Side-chain replacements in a minibinder against scorpion phospholipin

The target was phospholipin, a phospholipase A2 from Scorpionidae.

Target sequence: MVDLARRCSGSTEGRFLMWECTKWCGPGNNAKCESDLGPLEADKCCRTHDHCDYIASGETKYGITNYAFFTKLNCKCEEAFDRCLTEAYNKEEKESAKSSTKRLQNFYFGTYSPECYVVTCNSKRSGRDAGCENGVATWKKSYKD

Starting binder sequence: MFAAIDRRLARLVAESGESASELLERLKALFRRYRRLKRDPSASAAELQEARKEALIAAFQFAVKSGGKMSPSEDRLLERVSDAFRNQ

Modelled complex:
């Protein structure tokens, strides 16, 4: 569980507004390190989501440009996030935690509902990592399109 | 959420001492300003983007502080904010 390059030694105090009982569900994170999680199961989902492939505001990547003010993520990541939140909902035993998880899910996919991109890898390089550095992407209104 | 790598934006978002009611009024004001700027031919792209950013941040703050207890009119407001982001 320990990230060898990033240990829990520093303080990232609660300066960013986060969903109640989470360290990762919001802009940035309030975690001291990668293993620092709040009590809500959804927090694991947010942590994973925060590490996704992305296109920053104003950035051109995969042949497309993000003209929005928020970072846009790969559609596979958005799908994984939605499924993770459903699983977190099911794992919570307390009704208040289940309700909080569902409200988080509904806010993100209902209210924010970000566009995402799908990358098509156009390189077949023998023996190399299958990363999509030369891939071409298209925008989707949501991962469900 | 809102990706950790967009750190400039994350630093602009801070926990507010405002109540859910106060945040709702601020969201309404910010969204009205955004709509005005969108109709204004002299508004720059940067101004419009900033107004959109402020409205979404306020929407998130309100959602957190309300604990998800939103009236039908509040839900409609959040839908309108979402629609504005999708139609950029």
């Amino acid at each position: 569980m320990v990230d060898l390059a990033r240990r829990c030694s520093g303080s990232t105090e609660g300066r960013f507004l986060m969903w109640e009982c989470t360290k990762w569900c919001g802009p940035g994170n309030n975690a001291k390190c990668e293993s620092d999680l709040g009590p809500l199961e959804a927090d694991k989902c947010c942590r994973t989501h925060d590490h996704c492939d992305y296109i920053a505001s104003g950035e051109t990547k995969y042949g497309i440009t993000n003209y929005a003010f928020f970072t846009k993520l790969n559609c596979k990541c958005e799908e994984a996030f939605d499924r993770c939140l459903t699983e977190a909902y099911n794992k919570e035993e307390k009704e208040s935690a289940k309700s909080s998880t569902k409200r988080l899910q509904n806010f993100y996919f209902g209210t924010y509902s970000p566009e995402c991109y799908v990358v098509t890898c156009n390189s077949k390089r023998s023996g190399r990592d299958a990363g999509c550095e030369n891939g071409v992407a298209t925008w989707k209104k949501s991962y469900k399109d | 959420m809102f990706a950790a790598i967009d750190r400039r934006l994350a630093r602009l978002v801070a926990e507010s001492g405002e109540s859910a009611s106060e945040l709702l009024e601020r969201l309404k004001a910010l969204f009205r300003r955004y709509r005005r700027l969108k109709r204004d031919p002299s508004a720059s792209a940067a101004e419009l983007q900033e107004a959109r950013k402020e409205a979404l941040i306020a929407a998130f703050q309100f959602a957190v502080k309300s604990g998800g207890k939103m009236s039908p009119s509040e839900d409609r407001l959040l839908e309108r904010v979402s629609d504005a982001f999708r139609n950029q």

All structures and effects on binding reported here came from computation, not from experiment.

(1) The first candidate combined isoleucine 57 to glutamate in helix 3 with phenylalanine 85 to proline in helix 4; predicted binding held steady. Ile57 had only grazed target Phe70, and Phe85, like both new residues, made no lasting contact, which may explain the tolerance. The starting design remained the running best.

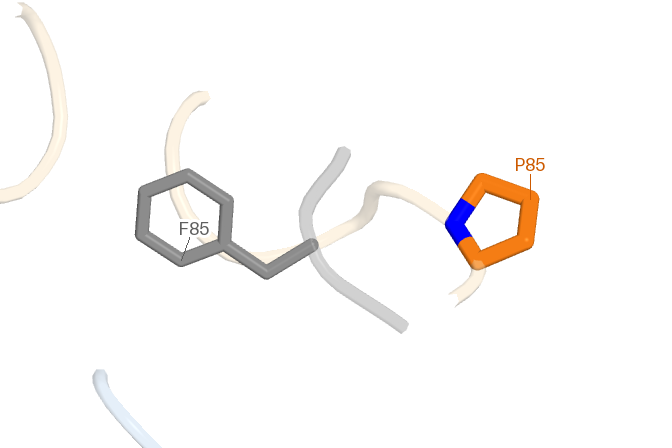
Phenylalanine 85 to proline, with the old binder overlaid on the new pose, the old side chain gray and the new orange; target residues, blue in close-ups, are too distant to appear. In every panel, a dashed line is a polar contact in that particular model; the text counts only contacts that most of the models share.

(2) The modelled effect of glycine 68 to arginine was neutral. This loop position went from brushing target Arg103 to hydrogen bonding with it through the backbone, and binder Glu15 gained a salt bridge to target Arg15. These polar additions brought no clear benefit, and the replacement was not kept.

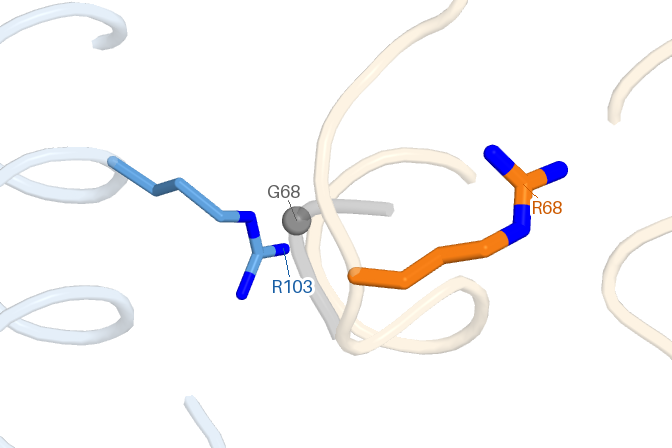
Glycine 68 to arginine beside target Arg103, with the old binder overlaid on the new pose.

(3) Valine 13 to isoleucine looked like an improvement in predicted binding and became the running best. In the loop after helix 1, valine had touched target Leu17 and Pro27, whereas isoleucine touched Pro27 and Phe70. Its extra carbon probably helped it reach this hydrophobic surface. Binder Arg52 and Ser82 also gained hydrogen bonds to the target's Tyr112 backbone and Thr111, respectively.

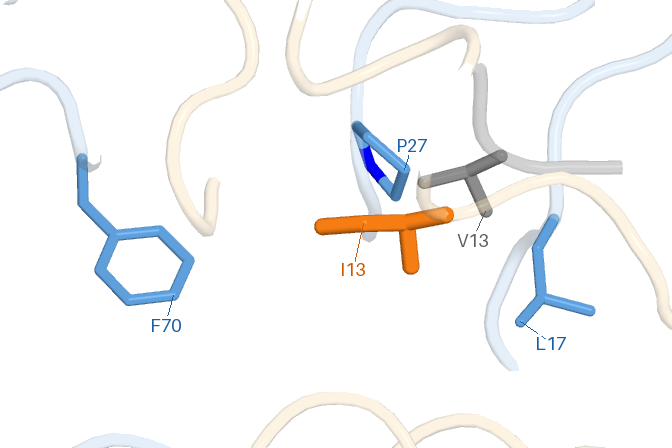
Valine 13 to isoleucine, with target Leu17, Pro27 and Phe70.

(4) When leucine 56 to tyrosine was introduced in helix 3, the computed verdict was impaired binding. Leucine had rested against target Phe70, Thr111 and Tyr112; tyrosine kept only the aromatic partners, and binder Arg52 lost its hydrogen bond. The larger, more polar ring may have fitted poorly between those partners. It was discarded.

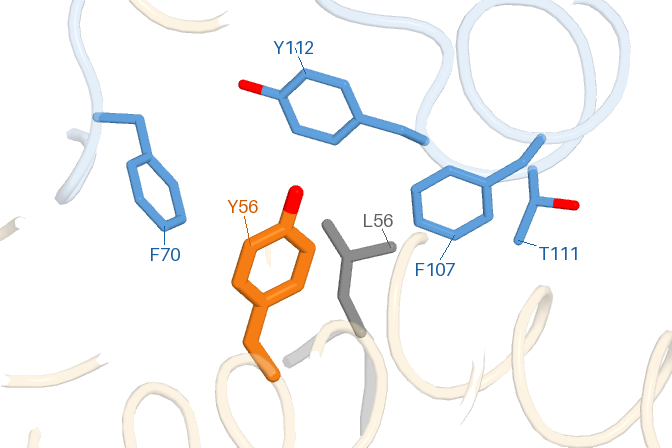
Leucine 56 to tyrosine, with target Phe70, Phe107, Thr111 and Tyr112.

(5) The candidate carrying phenylalanine 2 to tryptophan and alanine 14 to methionine, both in loops, showed a loss in predicted affinity and was set aside. Trp2 retained target Pro27, Phe70 and Tyr112 and added Gly26. Position 14 exchanged a faint contact with target Leu17 for Arg15 and Phe16. However, binder Arg52 and Ser82 each lost a hydrogen bond, and neither replacement could be singled out.

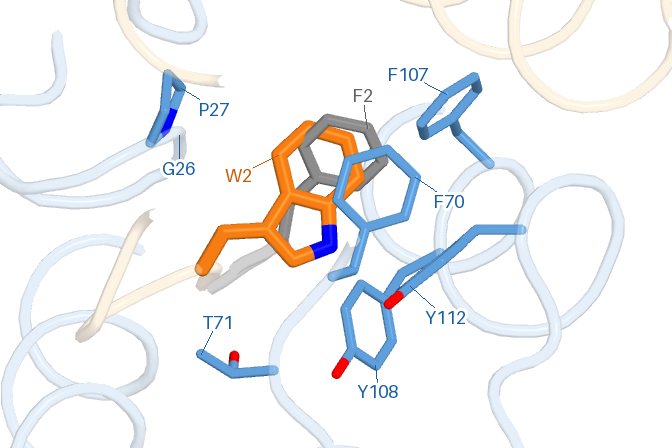
Phenylalanine 2 to tryptophan, with target residues including Gly26, Pro27, Phe70 and Tyr112.

(6) With arginine 8 to tyrosine in helix 1, binding dropped sharply, per the model, and the running best stood. Arg8 had no persistent target contact, and the candidate could not be placed reliably on the target, so contacts did not explain the loss.

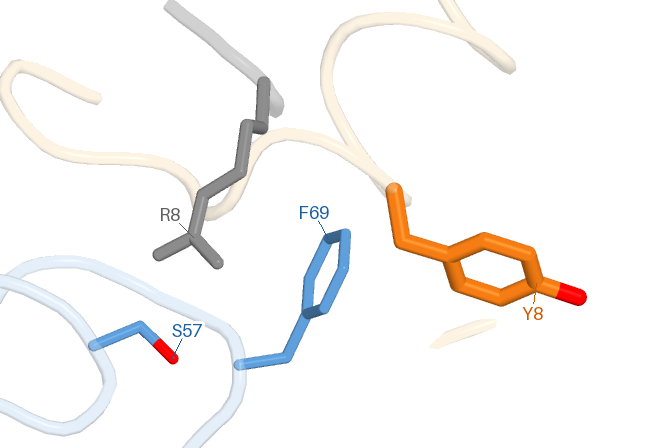
Arginine 8 to tyrosine, overlaid on the earlier design's pose near target Ser57 and Phe69.

(7) The predicted effect of phenylalanine 2 to isoleucine together with leucine 9 to phenylalanine was detrimental, and the pair was dropped. In helix 1, Phe9 added target Phe70 to the existing Phe69 contact. Ile2 touched target Gly26 and Pro27 but lost Phe70 and Tyr112, and binder Arg52 and Ser82 again lost hydrogen bonds. Position 2 may need a ring to reach its aromatic neighbors, although this replacement was not tested alone.

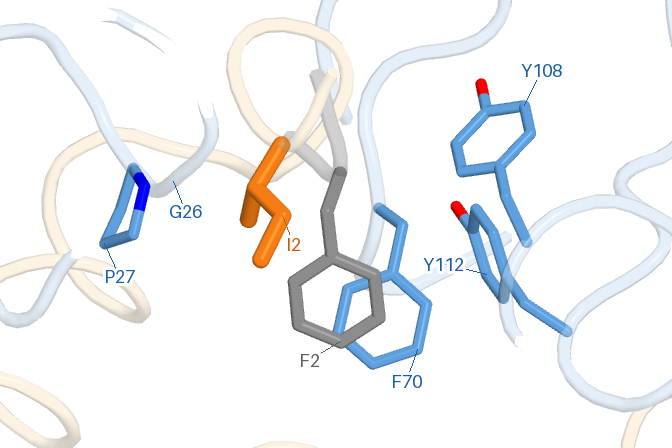
Phenylalanine 2 to isoleucine, with target Gly26, Pro27, Phe70, Tyr108 and Tyr112.

(8) Aspartate 6 to serine, in the N-terminal loop, looked like a large step backward in modelled binding and was not retained. Asp6 had hydrogen bonded to target Thr71 in the starting design but had no stable partner in the running best. The candidate yielded no dependable binding arrangement, leaving the cause unresolved.

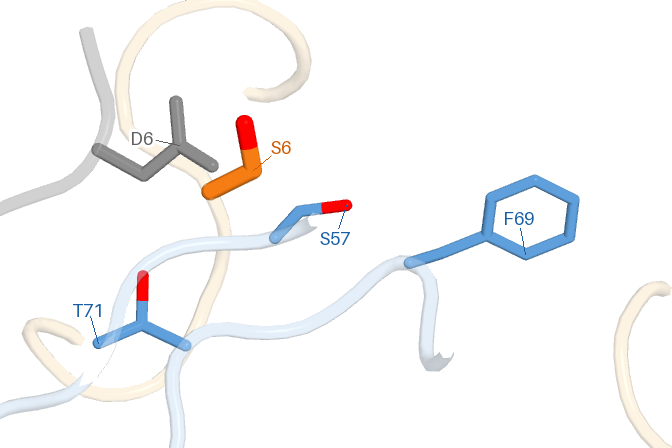
Aspartate 6 to serine, with target Ser57, Phe69 and Thr71.

(9) For isoleucine 5 to leucine combined with valine 64 to lysine, the predicted verdict was severe impairment, and both were discarded. Ile5, in the N-terminal loop, had contacted target Tyr54, while Val64 in helix 3 had lain against target Leu17, Met18 and Trp19. A charge could be costly on that hydrophobic patch, but the candidate's placement was uncertain and the replacements were not separated.

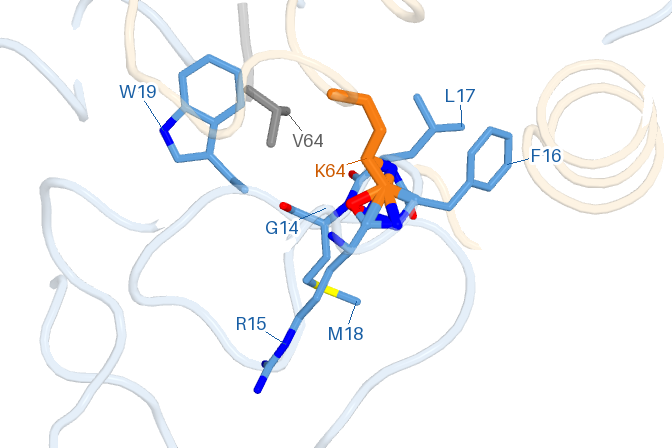
Valine 64 to lysine, with the target loop from Gly14 to Trp19.

(10) The candidate with leucine 56 to isoleucine and alanine 63 to phenylalanine, both in helix 3, showed a large gain in computed affinity and became the running best. Ala63 had reached only target Trp19, whereas Phe63 also met Arg103 and Phe107, plausibly covering surface that a methyl group left open. Ile56 kept target Phe70 and Tyr112 but lost Thr111, as tyrosine had, so that lost contact alone was unlikely to explain candidate 4. The gain belonged to the pair.

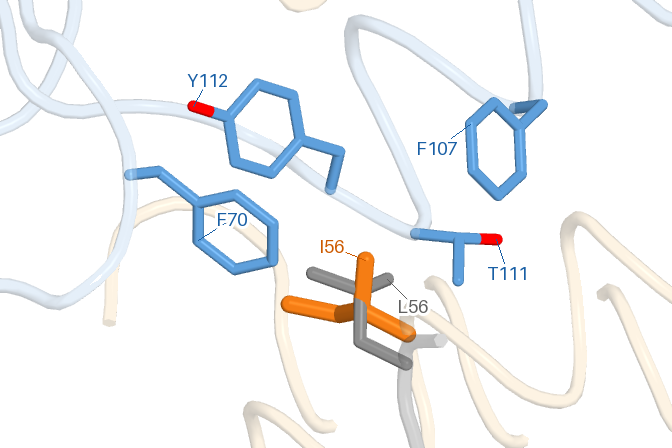
Leucine 56 to isoleucine, with target Phe70, Phe107, Thr111 and Tyr112.

(11) With methionine 1 to phenylalanine, binding rose, per the model, giving a new running best. The N-terminal methionine had nestled among target Cys25, Leu104, Phe107 and Tyr108, with backbone hydrogen bonds to His49 and Asp50. Phenylalanine preserved all of these and added target Gly26 and Phe81. The rigid ring probably filled this largely hydrophobic pocket more completely.

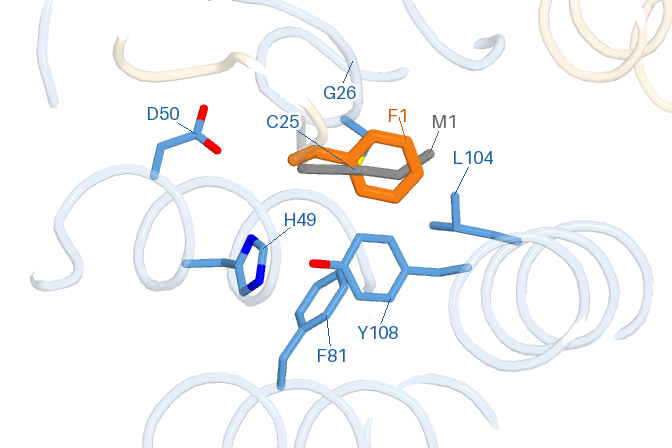
Methionine 1 to phenylalanine, with target residues including Cys25, His49, Asp50, Phe81 and Leu104.

(12) The computed effect of valine 64 to aspartate alone was strongly detrimental, and the running best was unchanged. Aspartate kept valine's contact with target Leu17 and added Phe16, but this placed a carboxylate against nonpolar groups, where shedding water was probably costly. Farther away, binder Phe2 lost target Pro27, Phe70 and Tyr112.

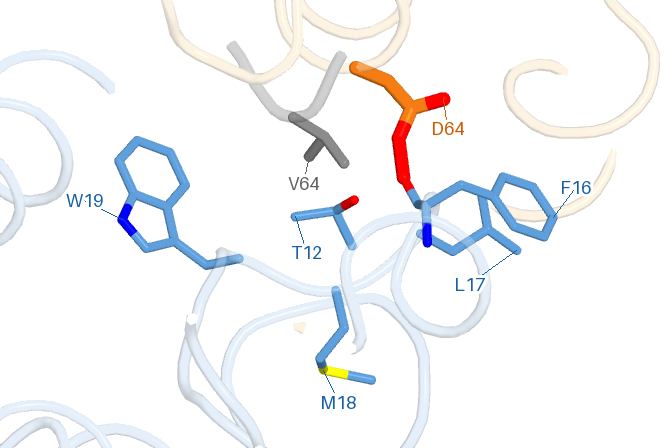
Valine 64 to aspartate, with target residues including Phe16, Leu17, Met18 and Trp19.

(13) Phenylalanine 2 to tryptophan paired with valine 64 to aspartate looked like a major setback in predicted binding and was rejected. The binder shifted, and Trp2 lost target Phe70 and Tyr112 while hydrogen bonding to the Cys25 backbone. Asp64 bonded to the target's Leu17 backbone, and binder Phe1 lost target Phe107. Because Asp64 was already very unfavorable alone, the result said little about tryptophan.

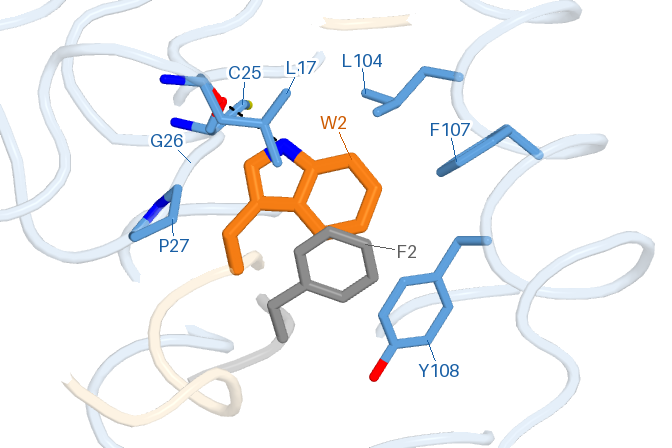
Phenylalanine 2 to tryptophan, with target residues including Cys25, Gly26, Pro27 and Phe107.

(14) When alanine 4 to valine and phenylalanine 85 to isoleucine were introduced, the modelled verdict was much weaker binding, and neither was kept. In the N-terminal loop, position 4 moved from target Asp50 to Tyr54 and Thr71, while binder Ile5 lost Tyr54. Phe85 in helix 4 had by then come to touch target Thr111, which Ile85 did not. Either a loop displaced by the bulkier valine or the missing ring could have contributed.

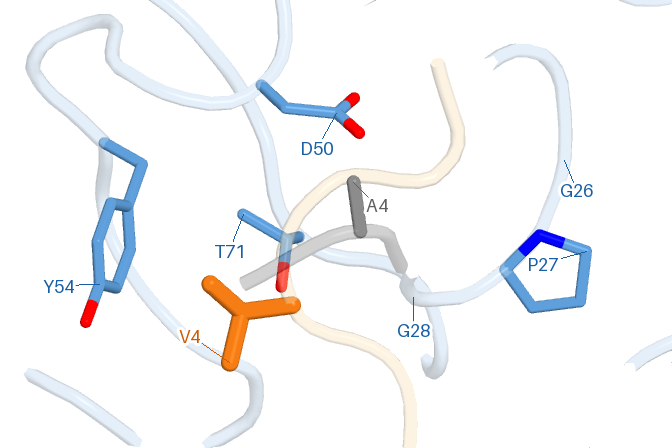
Alanine 4 to valine, with target residues including Asp50, Tyr54 and Thr71.

(15) The candidate bearing leucine 9 to glutamine and lysine 69 to asparagine lost predicted affinity and was not carried forward. Gln9 stayed against target Phe69 and added a hydrogen bond to its backbone, while the binder's loop position 69 gave up a marginal contact with target Arg103. Binder Ile13, Phe60 and Gln61 lost target Phe70, Trp19 and Leu17, respectively. Poorer nonpolar packing may have outweighed the new bond, though neither replacement was isolated.

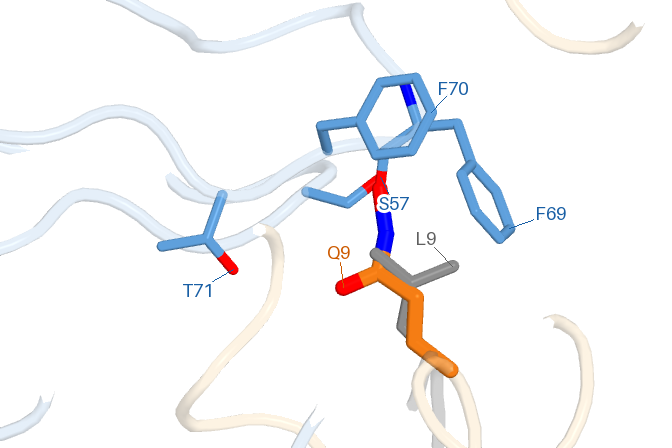
Leucine 9 to glutamine, with target Ser57, Phe69, Phe70 and Thr71.

(16) With alanine 10 to lysine in helix 1, modelled binding fell steeply, and the running best stood. Lysine kept alanine's contacts with target Phe16 and Pro27 and added Gly28, but binder Leu12 and Ile13 both lost target Phe69. A long, charged side chain probably disturbed a close, nonpolar fit.

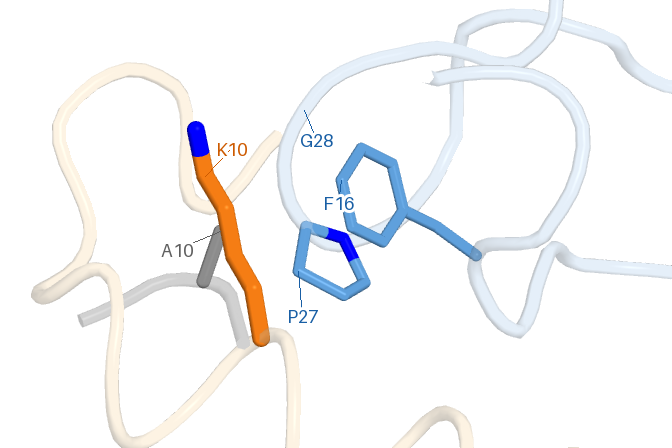
Alanine 10 to lysine, with target Phe16, Pro27 and Gly28.

(17) The predicted effect of tyrosine 34 to phenylalanine with valine 64 to aspartate was strongly unfavorable, and the pair was discarded. Position 34, in helix 2, made no sustained target contact in either form. Asp64 again bonded to the target's Leu17 backbone, the binder shifted, and its Phe2 lost target Phe70 and Tyr112. Given candidate 12, the aspartate was the likely cause.

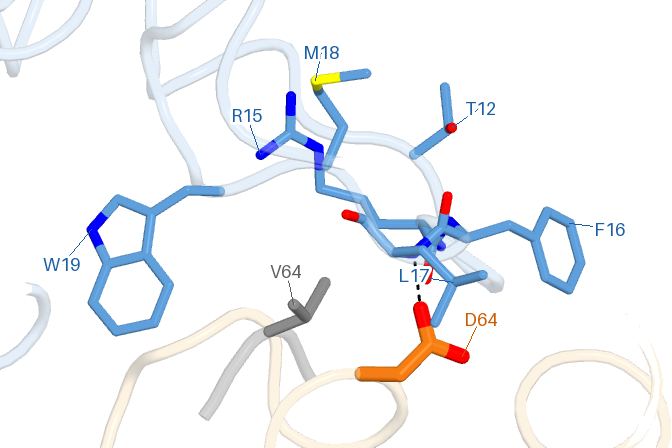
Valine 64 to aspartate, with target residues including Arg15, Phe16, Leu17 and Trp19.

Candidate 11 was the best overall, with a confidently modelled interface and far better predicted binding than the start. It carried methionine 1 to phenylalanine, valine 13 to isoleucine, leucine 56 to isoleucine and alanine 63 to phenylalanine.

Final binder sequence: FFAAIDRRLARLIAESGESASELLERLKALFRRYRRLKRDPSASAAELQEARKEAIIAAFQFFVKSGGKMSPSEDRLLERVSDAFRNQ

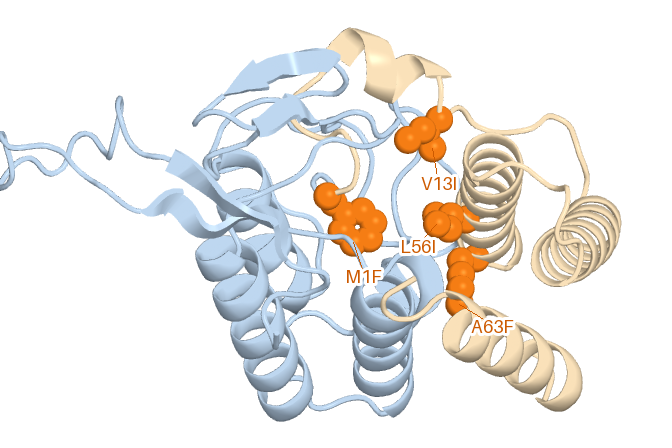
The final complex, with the target pale blue, the binder pale orange and side chains differing from the start as orange spheres.

The predictions favored a mainly hydrophobic interface. Binder Phe1 filled the pocket around target Phe81, Leu104 and Tyr108, with its backbone bonded to His49 and Asp50. Binder Phe2 and Ile13 covered target Pro27 and Phe70. In helix 3, the unchanged Phe60 lay across target Leu17 to Trp19 and Phe107. Nearby, the predictions favored the pairing of aliphatic Ile56, against target Phe70 and Tyr112, with aromatic Phe63, against target Trp19, Arg103 and Phe107. Binder Arg52, Asp75 and Ser82 supplied polar links to target Tyr112, Arg103 and Thr111, respectively.

The predictions also favored keeping binder position 10 small and position 64 nonpolar, avoiding charge at both, and avoiding tyrosine at 56. Asp6 and Arg8 were best retained, for reasons the contacts did not reveal. Evidence for keeping Phe2, Ala4 and Leu9 was weaker, since each was replaced only in combination. Added hydrogen bonds did not by themselves signal better predicted binding, particularly where existing hydrophobic contacts were lost.